What improves an antibody Fv against the AHH domain-containing protein from Polyangiaceae bacterium?

Target, AHH domain-containing protein (possibly one domain of it): MKKALENSVFKFKRKAGESTHHIVPIESNVEGAERCRKLLDKLKLNIDEEYNGVFLPMYKNSPNPGGAIVHATLDNPVYYKKVLDSLRKATSQADAIRRLRRIRETLLDGTFYHANL
Starting binder, an antibody Fv with VH and VL chains: VH: DVQLQESGPSLVKPSQTLSLTCSVTGDSVSSGYYSWIRKFPGNRLEYMGYVLSNGITFYNPSLKSRISITRDTSKNQYYLDLNSVTTEDTATYYCANNGGEYWGQGTLVTVSA VL: DIVLTQSPATLSVTPGNSVSLSCRASQSVWFYFHWYQQKSHESPRLLIKAATTRMSGIPSRFSGSGSGTDFTLSINSVETEDFGMYFCQQYDSLPGTFGGGTKLEIK

Modelled complex:
Amino acid sequence: MKKALENSVFKFKRKAGESTHHIVPIESNVEGAERCRKLLDKLKLNIDEEYNGVFLPMYKNSPNPGGAIVHATLDNPVYYKKVLDSLRKATSQADAIRRLRRIRETLLDGTFYHANL
Amino acid sequence: DVQLQESGPSLVKPSQTLSLTCSVTGDSVSSGYYSWIRKFPGNRLEYMGYVLSNGITFYNPSLKSRISITRDTSKNQYYLDLNSVTTEDTATYYCANNGGEYWGQGTLVTVSA
Amino acid sequence: DIVLTQSPATLSVTPGNSVSLSCRASQSVWFYFHWYQQKSHESPRLLIKAATTRMSGIPSRFSGSGSGTDFTLSINSVETEDFGMYFCQQYDSLPGTFGGGTKLEIK
Repeated sequence: MKKALENSVFKFKRKAGESTHHIVPIESNVEGAERCRKLLDKLKLNIDEEYNGVFLPMYKNSPNPGGAIVHATLDNPVYYKKVLDSLRKATSQADAIRRLRRIRETLLDGTFYHANL
Repeated sequence: DVQLQESGPSLVKPSQTLSLTCSVTGDSVSSGYYSWIRKFPGNRLEYMGYVLSNGITFYNPSLKSRISITRDTSKNQYYLDLNSVTTEDTATYYCANNGGEYWGQGTLVTVSA
Repeated sequence: DIVLTQSPATLSVTPGNSVSLSCRASQSVWFYFHWYQQKSHESPRLLIKAATTRMSGIPSRFSGSGSGTDFTLSINSVETEDFGMYFCQQYDSLPGTFGGGTKLEIK
């Protein structure tokens, strides 16, 4: 994931105190997580591509000047419902990628939970 | 073994603020999410709102100007404040975790002059 | 708000018989749907989450089916402990809403 983000056209750089976050997780068993993975598989999307990744502050006390959502807070069923609700609206593979990148933007600016995704 | 228990006044006067406490044992209010739900006379249930582990809240739009849900992680408690109550707010108030996996026993609050 | 319509309002049954309770949503809620039981003088108890998943400790005679707008709670061979109120809930859209309930009573 780190290399995919850094080598993308967006050229993301990992900052001090940041962790790599998979928007749709590889291994979580929290409610909604597996349904998100199944939806990526149905859409033929690769879980390790840049559109499913973001660098986020790891903990509440990590440097966070942009007000991003903290990585350690995201493994919960409300998060996965919000992700799943956006992705189930996708009309194509390209639309699903656009929605994942939109989710990334809202995680980075802290608006995710109240954003219209 | 998760247990939730509501506490607070059983009688509140119109225009006052209704304040309730949910005490949680066997789970942490800093994990999952925690809700307030009320049951009116006549068996009608209303979902009032919830608070996430990171402190973010979601409120029923019908209550958004009057409701506040907060938590104290050091006491393992979360709270309901409902401002400017009327007799129509008379109900049994429940706290619940994770969308209703466990419920408190409920507390009847009567709003009366 | 999404309206949930439960039917019938009251269902009378002899213990040992099987029953089905219906809940219809005014728009699709996909699988974001719960069934609750509430016995007299008790708090609600989650029976079925996400339309079909029976909660731990719930007897296997309870099952949920459906998706979208039409949902069914089935009780095979009703036992005397099953009498009480049954509520459906959607959590697809804010605010989450409940049905008006079905009273399951002894015939």

The site combined helix residues (Arg35, Thr73, Pro77, Val78, Lys81, Leu84, Asp85, Arg88) with loop residues (Val30, Glu31, Asp75, Asn76, Tyr113, His114). It therefore offered a greasy patch around Pro77 and Val78 beside a strongly charged stretch. In the starting model, VH covered the first: Tyr33, Tyr50 and Leu52 lay against Val78, while Leu52, Ile56 and Phe58 reached Tyr113. VL covered the second: Trp30 and Phe31 sat on Leu84, Tyr32 met Lys81 and Asp85, Tyr91 hydrogen-bonded to Glu31, and Asp92 lay near Lys81, Asp85 and Arg88.

The structures and the binding outcomes here all came from computation; nobody measured them. Residues are numbered straight along each chain, not by an antibody scheme. Each variant below was compared with the working design, meaning the best one so far.

1. Honestly, the Y32W mutant in VL looked like a large improvement in predicted binding, and it became the working design. Tyr32, in CDR-L1, had packed on the target's Lys81 and hydrogen-bonded to Asp85. Trp32 kept both contacts and also packed on Leu84 and Asp85. The likely reason is that the larger aromatic ring covered more of the helix while still offering a polar group to Asp85.

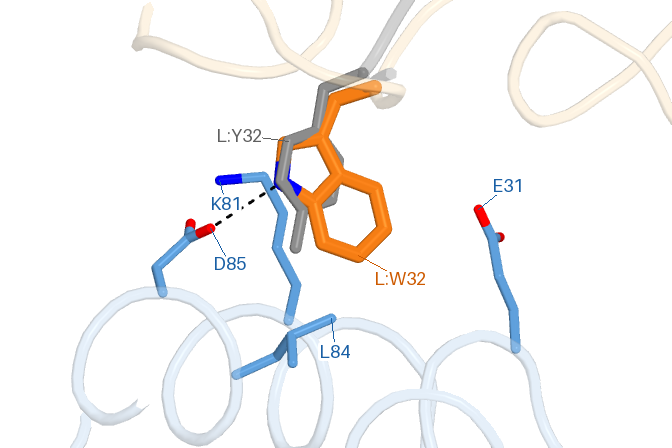
Close-up of VL Y32W, with the old side chain in gray, the new one in orange and the target's Glu31, Lys81, Leu84 and Asp85 in blue. The close-ups each come from a single predicted structure, whose polar contacts are dashed; the discussion ignores those that don't recur across predictions.

2. Entry F31L in VL, effect: roughly neutral for predicted binding, so the working design stayed as it was. Phe31, also in CDR-L1, had packed on the target's Arg35, and Leu31 made only slight contact there. Losing most of that contact cost little in the model, which suggests that Arg35 was a minor partner.

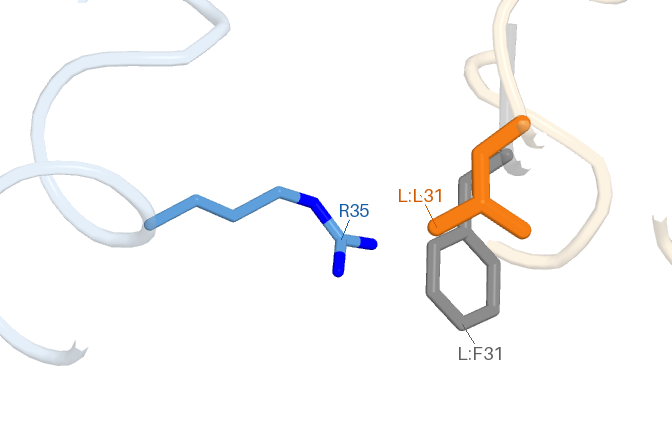
Close-up of VL F31L beside the target's Arg35.

3. Per the model, binding after F58L in VH, relative to the working design, moved downward, and the swap was dropped. Phe58, in CDR-H2, had packed on the target's Tyr113 and His114; Leu58 kept only His114. Ser53 of VH gained a hydrogen bond to the backbone of Thr73, but Arg71 of VH now sat near Lys60, a like charge. The probable cause is the loss of an aromatic ring facing two aromatic target residues.

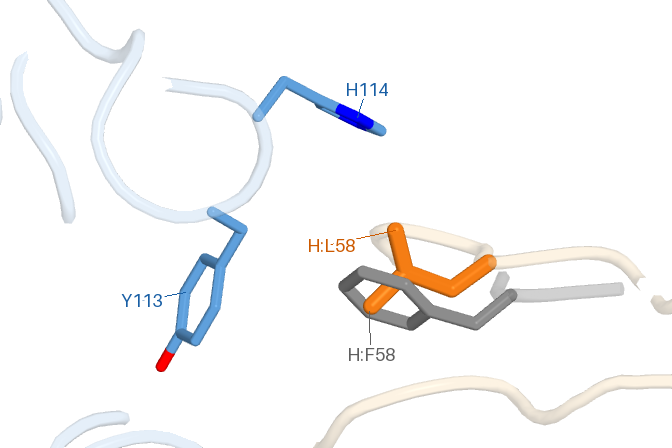
Close-up of VH F58L beside the target's Tyr113 and His114.

4. Introduce F31Y in VL and what you got was no clear shift in predicted binding; the working design was kept. Tyr31 packed on the target's Arg35 just as Phe31 had. The added hydroxyl found no listed partner, which probably explains why it made no difference.

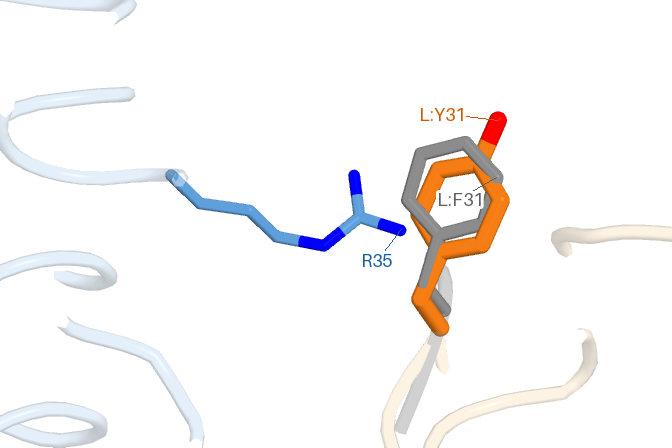
Close-up of VL F31Y beside the target's Arg35.

5. Put simply, Y91L in VL was predicted to make this binder stick to the target far less tightly, so it was not kept. Tyr91, in CDR-L3, had hydrogen-bonded to the target's Glu31 and packed on Glu31 and Lys81. Leu91 only grazed Lys81. Lys49 of VL picked up a salt bridge with Glu31, but Phe58 of VH lost its packing on Tyr113 and His114. Leucine has no polar group to offer Glu31, which is a plausible part of the cost.

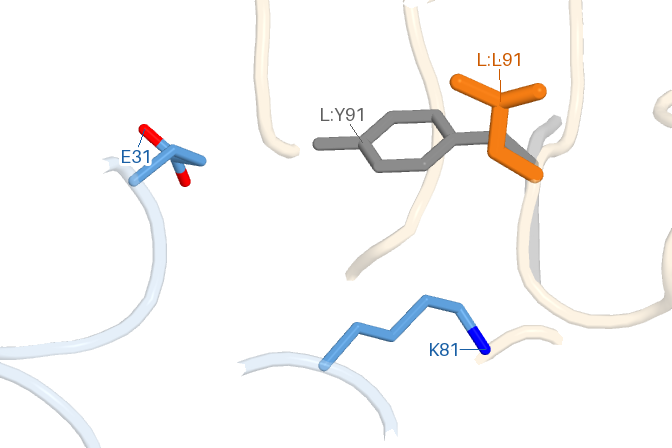
Close-up of VL Y91L beside the target's Glu31 and Lys81.

6. Honestly, the D92W mutant in VL looked like a big step backward in the predictions, and the working design stood. Asp92, in CDR-L3, had made a hydrogen bond to the target's Lys81 through its backbone, with its acidic side chain uncomfortably near Asp85. With Trp92 the model could not settle on a trustworthy arrangement, so there are no new contacts to read. The much larger side chain may simply not have fitted.

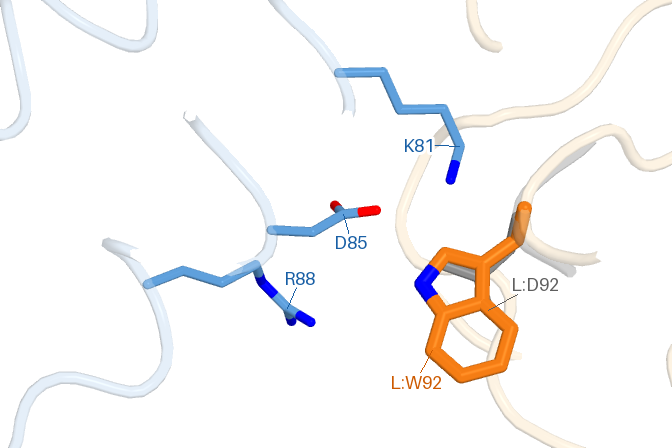
Close-up of VL D92W with the target's Lys81, Asp85 and Arg88.

7. Entry Y91E in VL, effect: strongly unfavorable for predicted binding, and the swap was discarded. This was the Tyr91 that had bonded to the target's Glu31 and packed on Glu31 and Lys81. No reliable placement came out for Glu91. An acid facing Glu31 would be expected to repel it, and the aromatic ring was gone as well.

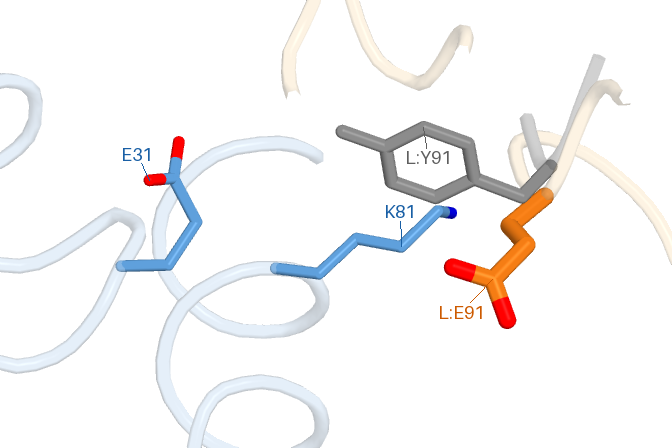
Close-up of VL Y91E beside the target's Glu31 and Lys81.

8. Per the model, binding after Y91R in VL, relative to the working design, moved sharply downward, so Tyr91 stayed. On paper, a positive charge near the target's Glu31 sounds attractive. In the model, though, Arg91 made no listed contact with Glu31 and only brushed Lys81, which carries the same charge. Losing tyrosine's contacts with both residues probably mattered more than the new charge.

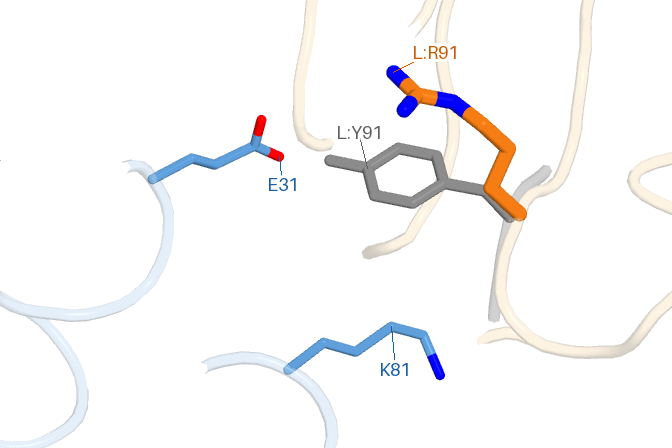
Close-up of VL Y91R beside the target's Glu31 and Lys81.

9. Introduce Y91S in VL and what you got was a decline in predicted binding; the working design was unchanged. Ser91 kept a hydroxyl but lost the ring, the hydrogen bond to the target's Glu31 and nearly all contact with Lys81. Lys49 of VL again formed a salt bridge with Glu31, without making up the difference. Serine was probably too small to replace what tyrosine did there.

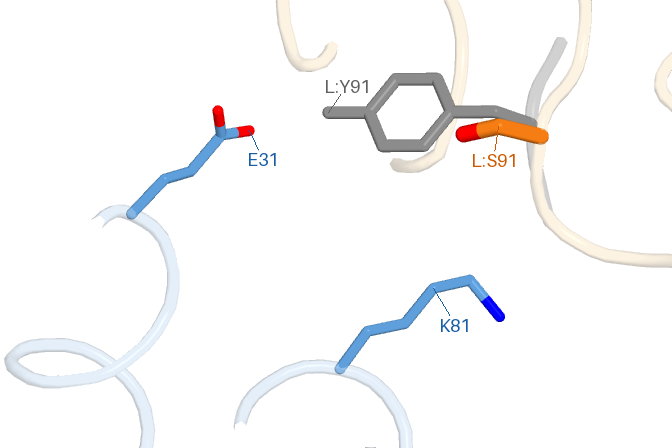
Close-up of VL Y91S beside the target's Glu31 and Lys81.

10. Put simply, W32F in VL was predicted to make this binder stick to the target far less tightly, so Trp32 was retained. Trp32 had packed on the target's Lys81, Leu84 and Asp85 and hydrogen-bonded to Asp85. The model gave no dependable position for Phe32. Phenylalanine is aromatic but has no polar group for Asp85, so greasiness alone was probably not enough here.

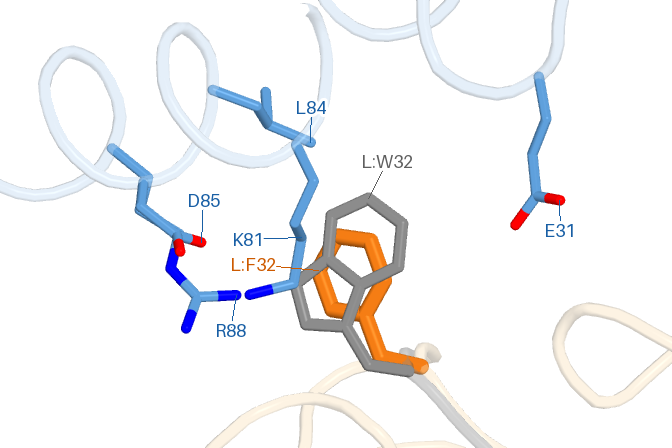
Close-up of VL W32F with the target's Glu31, Lys81, Leu84, Asp85 and Arg88.

11. Honestly, the M55E mutant in VL looked like a wash in the predictions, and the working design carried on unaltered. Residue 55, in CDR-L2, had no lasting contact with the target as Met and gained none as Glu. A side chain that far out of the interface would be expected to matter little.

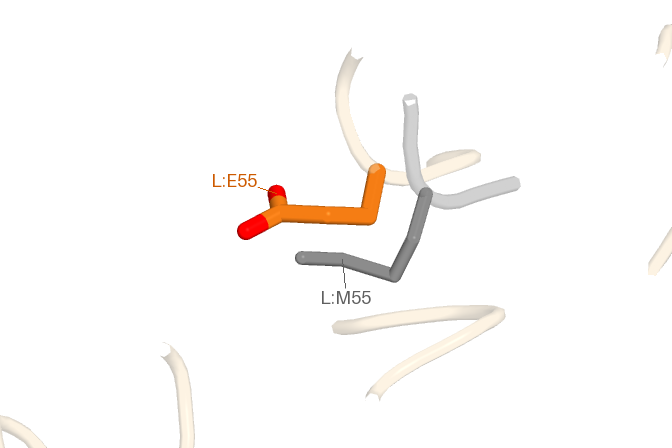
Close-up of VL M55E, where no target residue is close enough to be drawn.

12. Entry W32E in VL, effect: strongly unfavorable for predicted binding, and it was not carried forward. The swap removed the Trp32 ring that had covered the target's Lys81, Leu84 and Asp85, and Glu32 had no reliable modelled position. A negative side chain next to Asp85 probably brought repulsion where there had been a hydrogen bond.

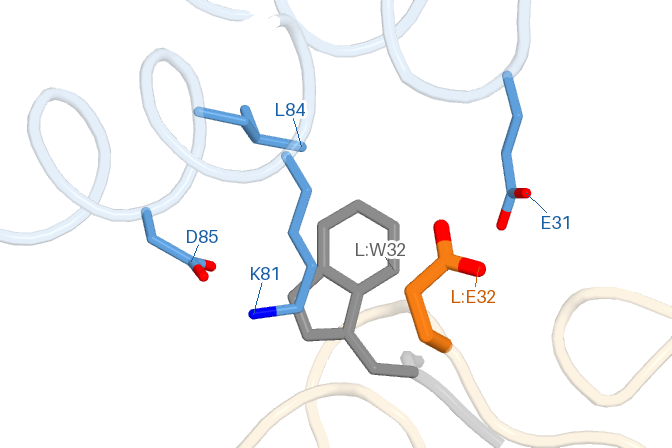
Close-up of VL W32E, laid onto the earlier design's pose, with the target's Glu31, Lys81, Leu84 and Asp85.

13. Per the model, binding after F58I in VH, relative to the working design, moved downward, so Phe58 remained. Ile58 lost the packing on the target's Tyr113 and kept only a light touch on His114. As with leucine at this position, a greasy side chain without a ring seemed a poor substitute for phenylalanine.

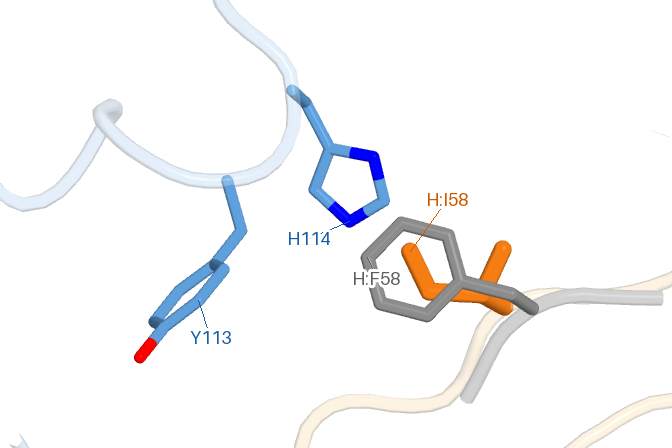
Close-up of VH F58I beside the target's Tyr113 and His114.

14. Introduce Y50L in VH and what you got was an improvement in predicted binding, which made it the new working design. Tyr50, in CDR-H2, had packed on the target's Val78, while Leu50 had no steady contact of its own. Instead, Phe58 of VH and Leu94 of VL both came to pack on Val78. Perhaps the smaller residue made room for them, but the contacts alone don't prove it.

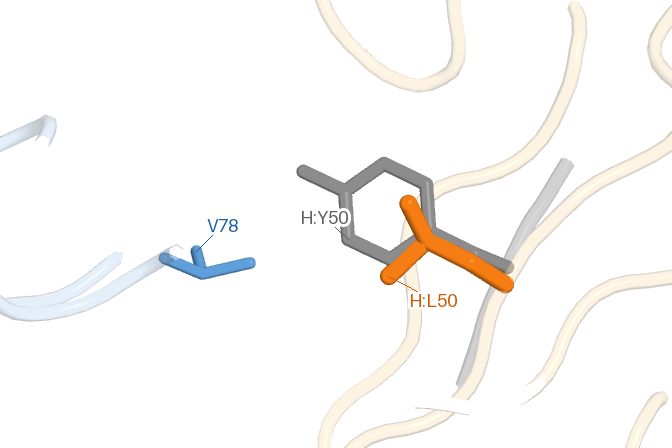
Close-up of VH Y50L beside the target's Val78.

15. Put simply, L52F in VH was predicted to make this binder stick to the target far less tightly, and the working design held. Leu52, in CDR-H2, had packed on the target's Val78 and Tyr113. Phe52 had no trustworthy pose, so its contacts can't explain the drop. One guess is that the bulkier ring was too big for the space leucine had filled.

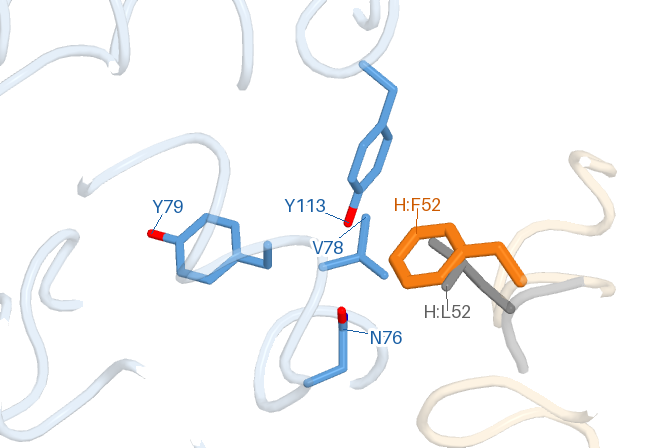
Close-up of VH L52F with the target's Asn76, Val78, Tyr79 and Tyr113.

16. Honestly, the G32Y mutant in VH looked like an improvement in predicted binding, and it was carried forward as the working design. Gly32, in CDR-H1, had only just reached the target's Asn76. Tyr32 packed on Val30, Asn76 and Pro77. Thr57 of VH also gained a backbone hydrogen bond to His114, while Leu94 of VL lost its packing on Val78. The new aromatic surface, where glycine had no side chain, is the likeliest source of the gain.

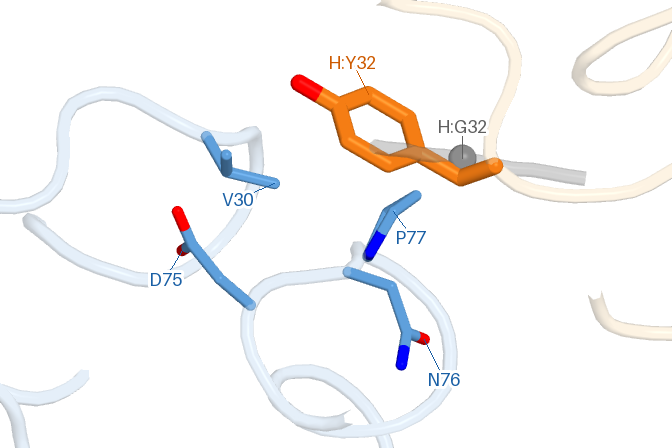
Close-up of VH G32Y with the target's Val30, Asp75, Asn76 and Pro77.

17. Entry D92G in VL, effect: about neutral for predicted binding, so Asp92 was left in place. Gly92 kept the backbone hydrogen bond to the target's Lys81 and removed the acidic side chain from beside Asp85. Since the bond came from the backbone, losing the side chain probably cost little, though easing the like-charge clash brought no clear benefit either.

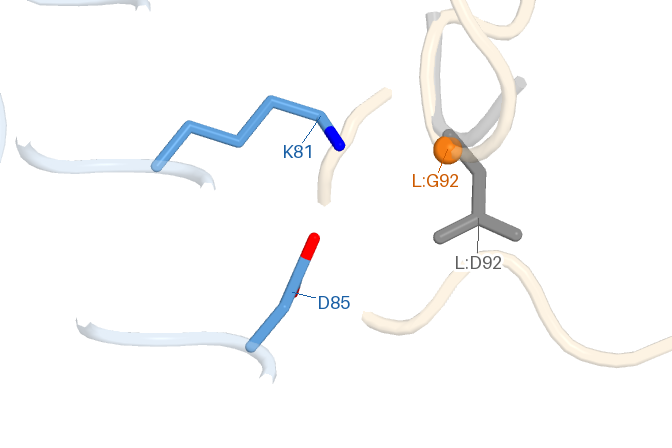
Close-up of VL D92G beside the target's Lys81 and Asp85.

18. Per the model, binding after Y33A in VH, relative to the working design, moved sharply downward, and Tyr33 was kept. Tyr33, in CDR-H1, had packed on the target's Pro77 and Val78, whereas Ala33 barely met Val78. Tyr32 of VH also lost Val30, and Phe58 of VH lost Val78. Alanine was probably too small to cover this greasy patch.

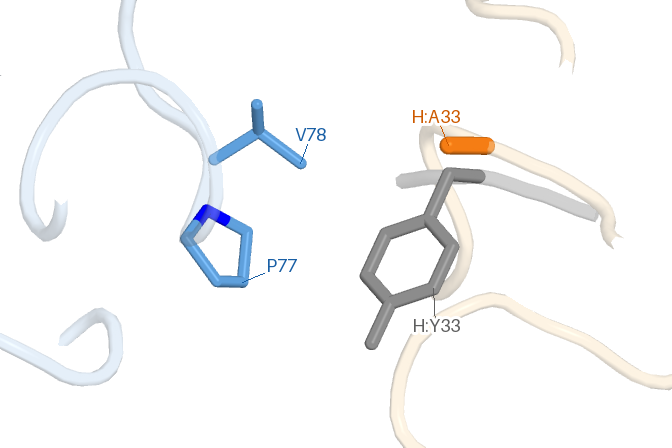
Close-up of VH Y33A beside the target's Pro77 and Val78.

The best design overall was therefore the one carrying Y32W in VL with Y50L and G32Y in VH, and it was predicted to bind far better than the start: VH: DVQLQESGPSLVKPSQTLSLTCSVTGDSVSSYYYSWIRKFPGNRLEYMGLVLSNGITFYNPSLKSRISITRDTSKNQYYLDLNSVTTEDTATYYCANNGGEYWGQGTLVTVSA VL: DIVLTQSPATLSVTPGNSVSLSCRASQSVWFWFHWYQQKSHESPRLLIKAATTRMSGIPSRFSGSGSGTDFTLSINSVETEDFGMYFCQQYDSLPGTFGGGTKLEIK

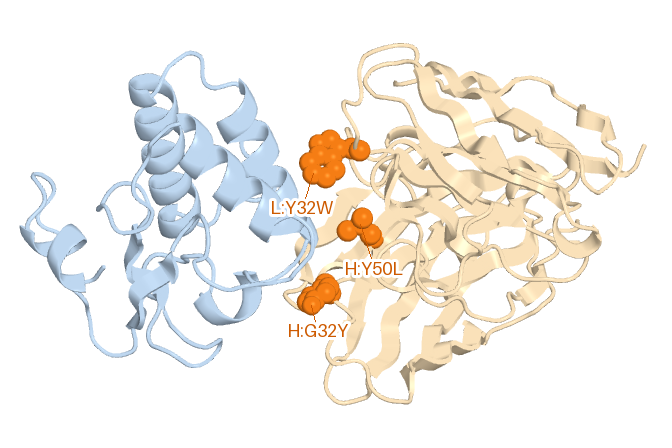
The whole final complex, with the target in pale blue, the binder in pale orange and the side chains that differ from the start as orange spheres.

So what did this target want from a binder? On the VL side, the predictions favored a large aromatic side chain with a polar group at position 32, over Lys81, Leu84 and Asp85. Trp did better than Tyr, while Phe and Glu both failed badly. They also favored Tyr at 91, near Glu31 and Lys81, since Leu, Glu, Arg and Ser all lost ground. At 92, the backbone bond to Lys81 seemed to matter more than the side chain: Gly was tolerated, but Trp was not. Positions 31 and 55 were forgiving of the swaps tried.

On the VH side, the predictions favored aromatics at 32 and 33 around Pro77 and Val78, and Phe at 58 against Tyr113 and His114. Leu did well at 52, where Phe did not. Leu was also preferred over Tyr at 50, for reasons the contacts only partly explain. The things to avoid were an acid at VL 32 or 91, close to Asp85 or Glu31, small or ringless residues where an aromatic was doing the covering, and extra bulk at VH 52 or VL 92. Most of these positions saw only one or two swaps, and whether the final design really binds is still unknown.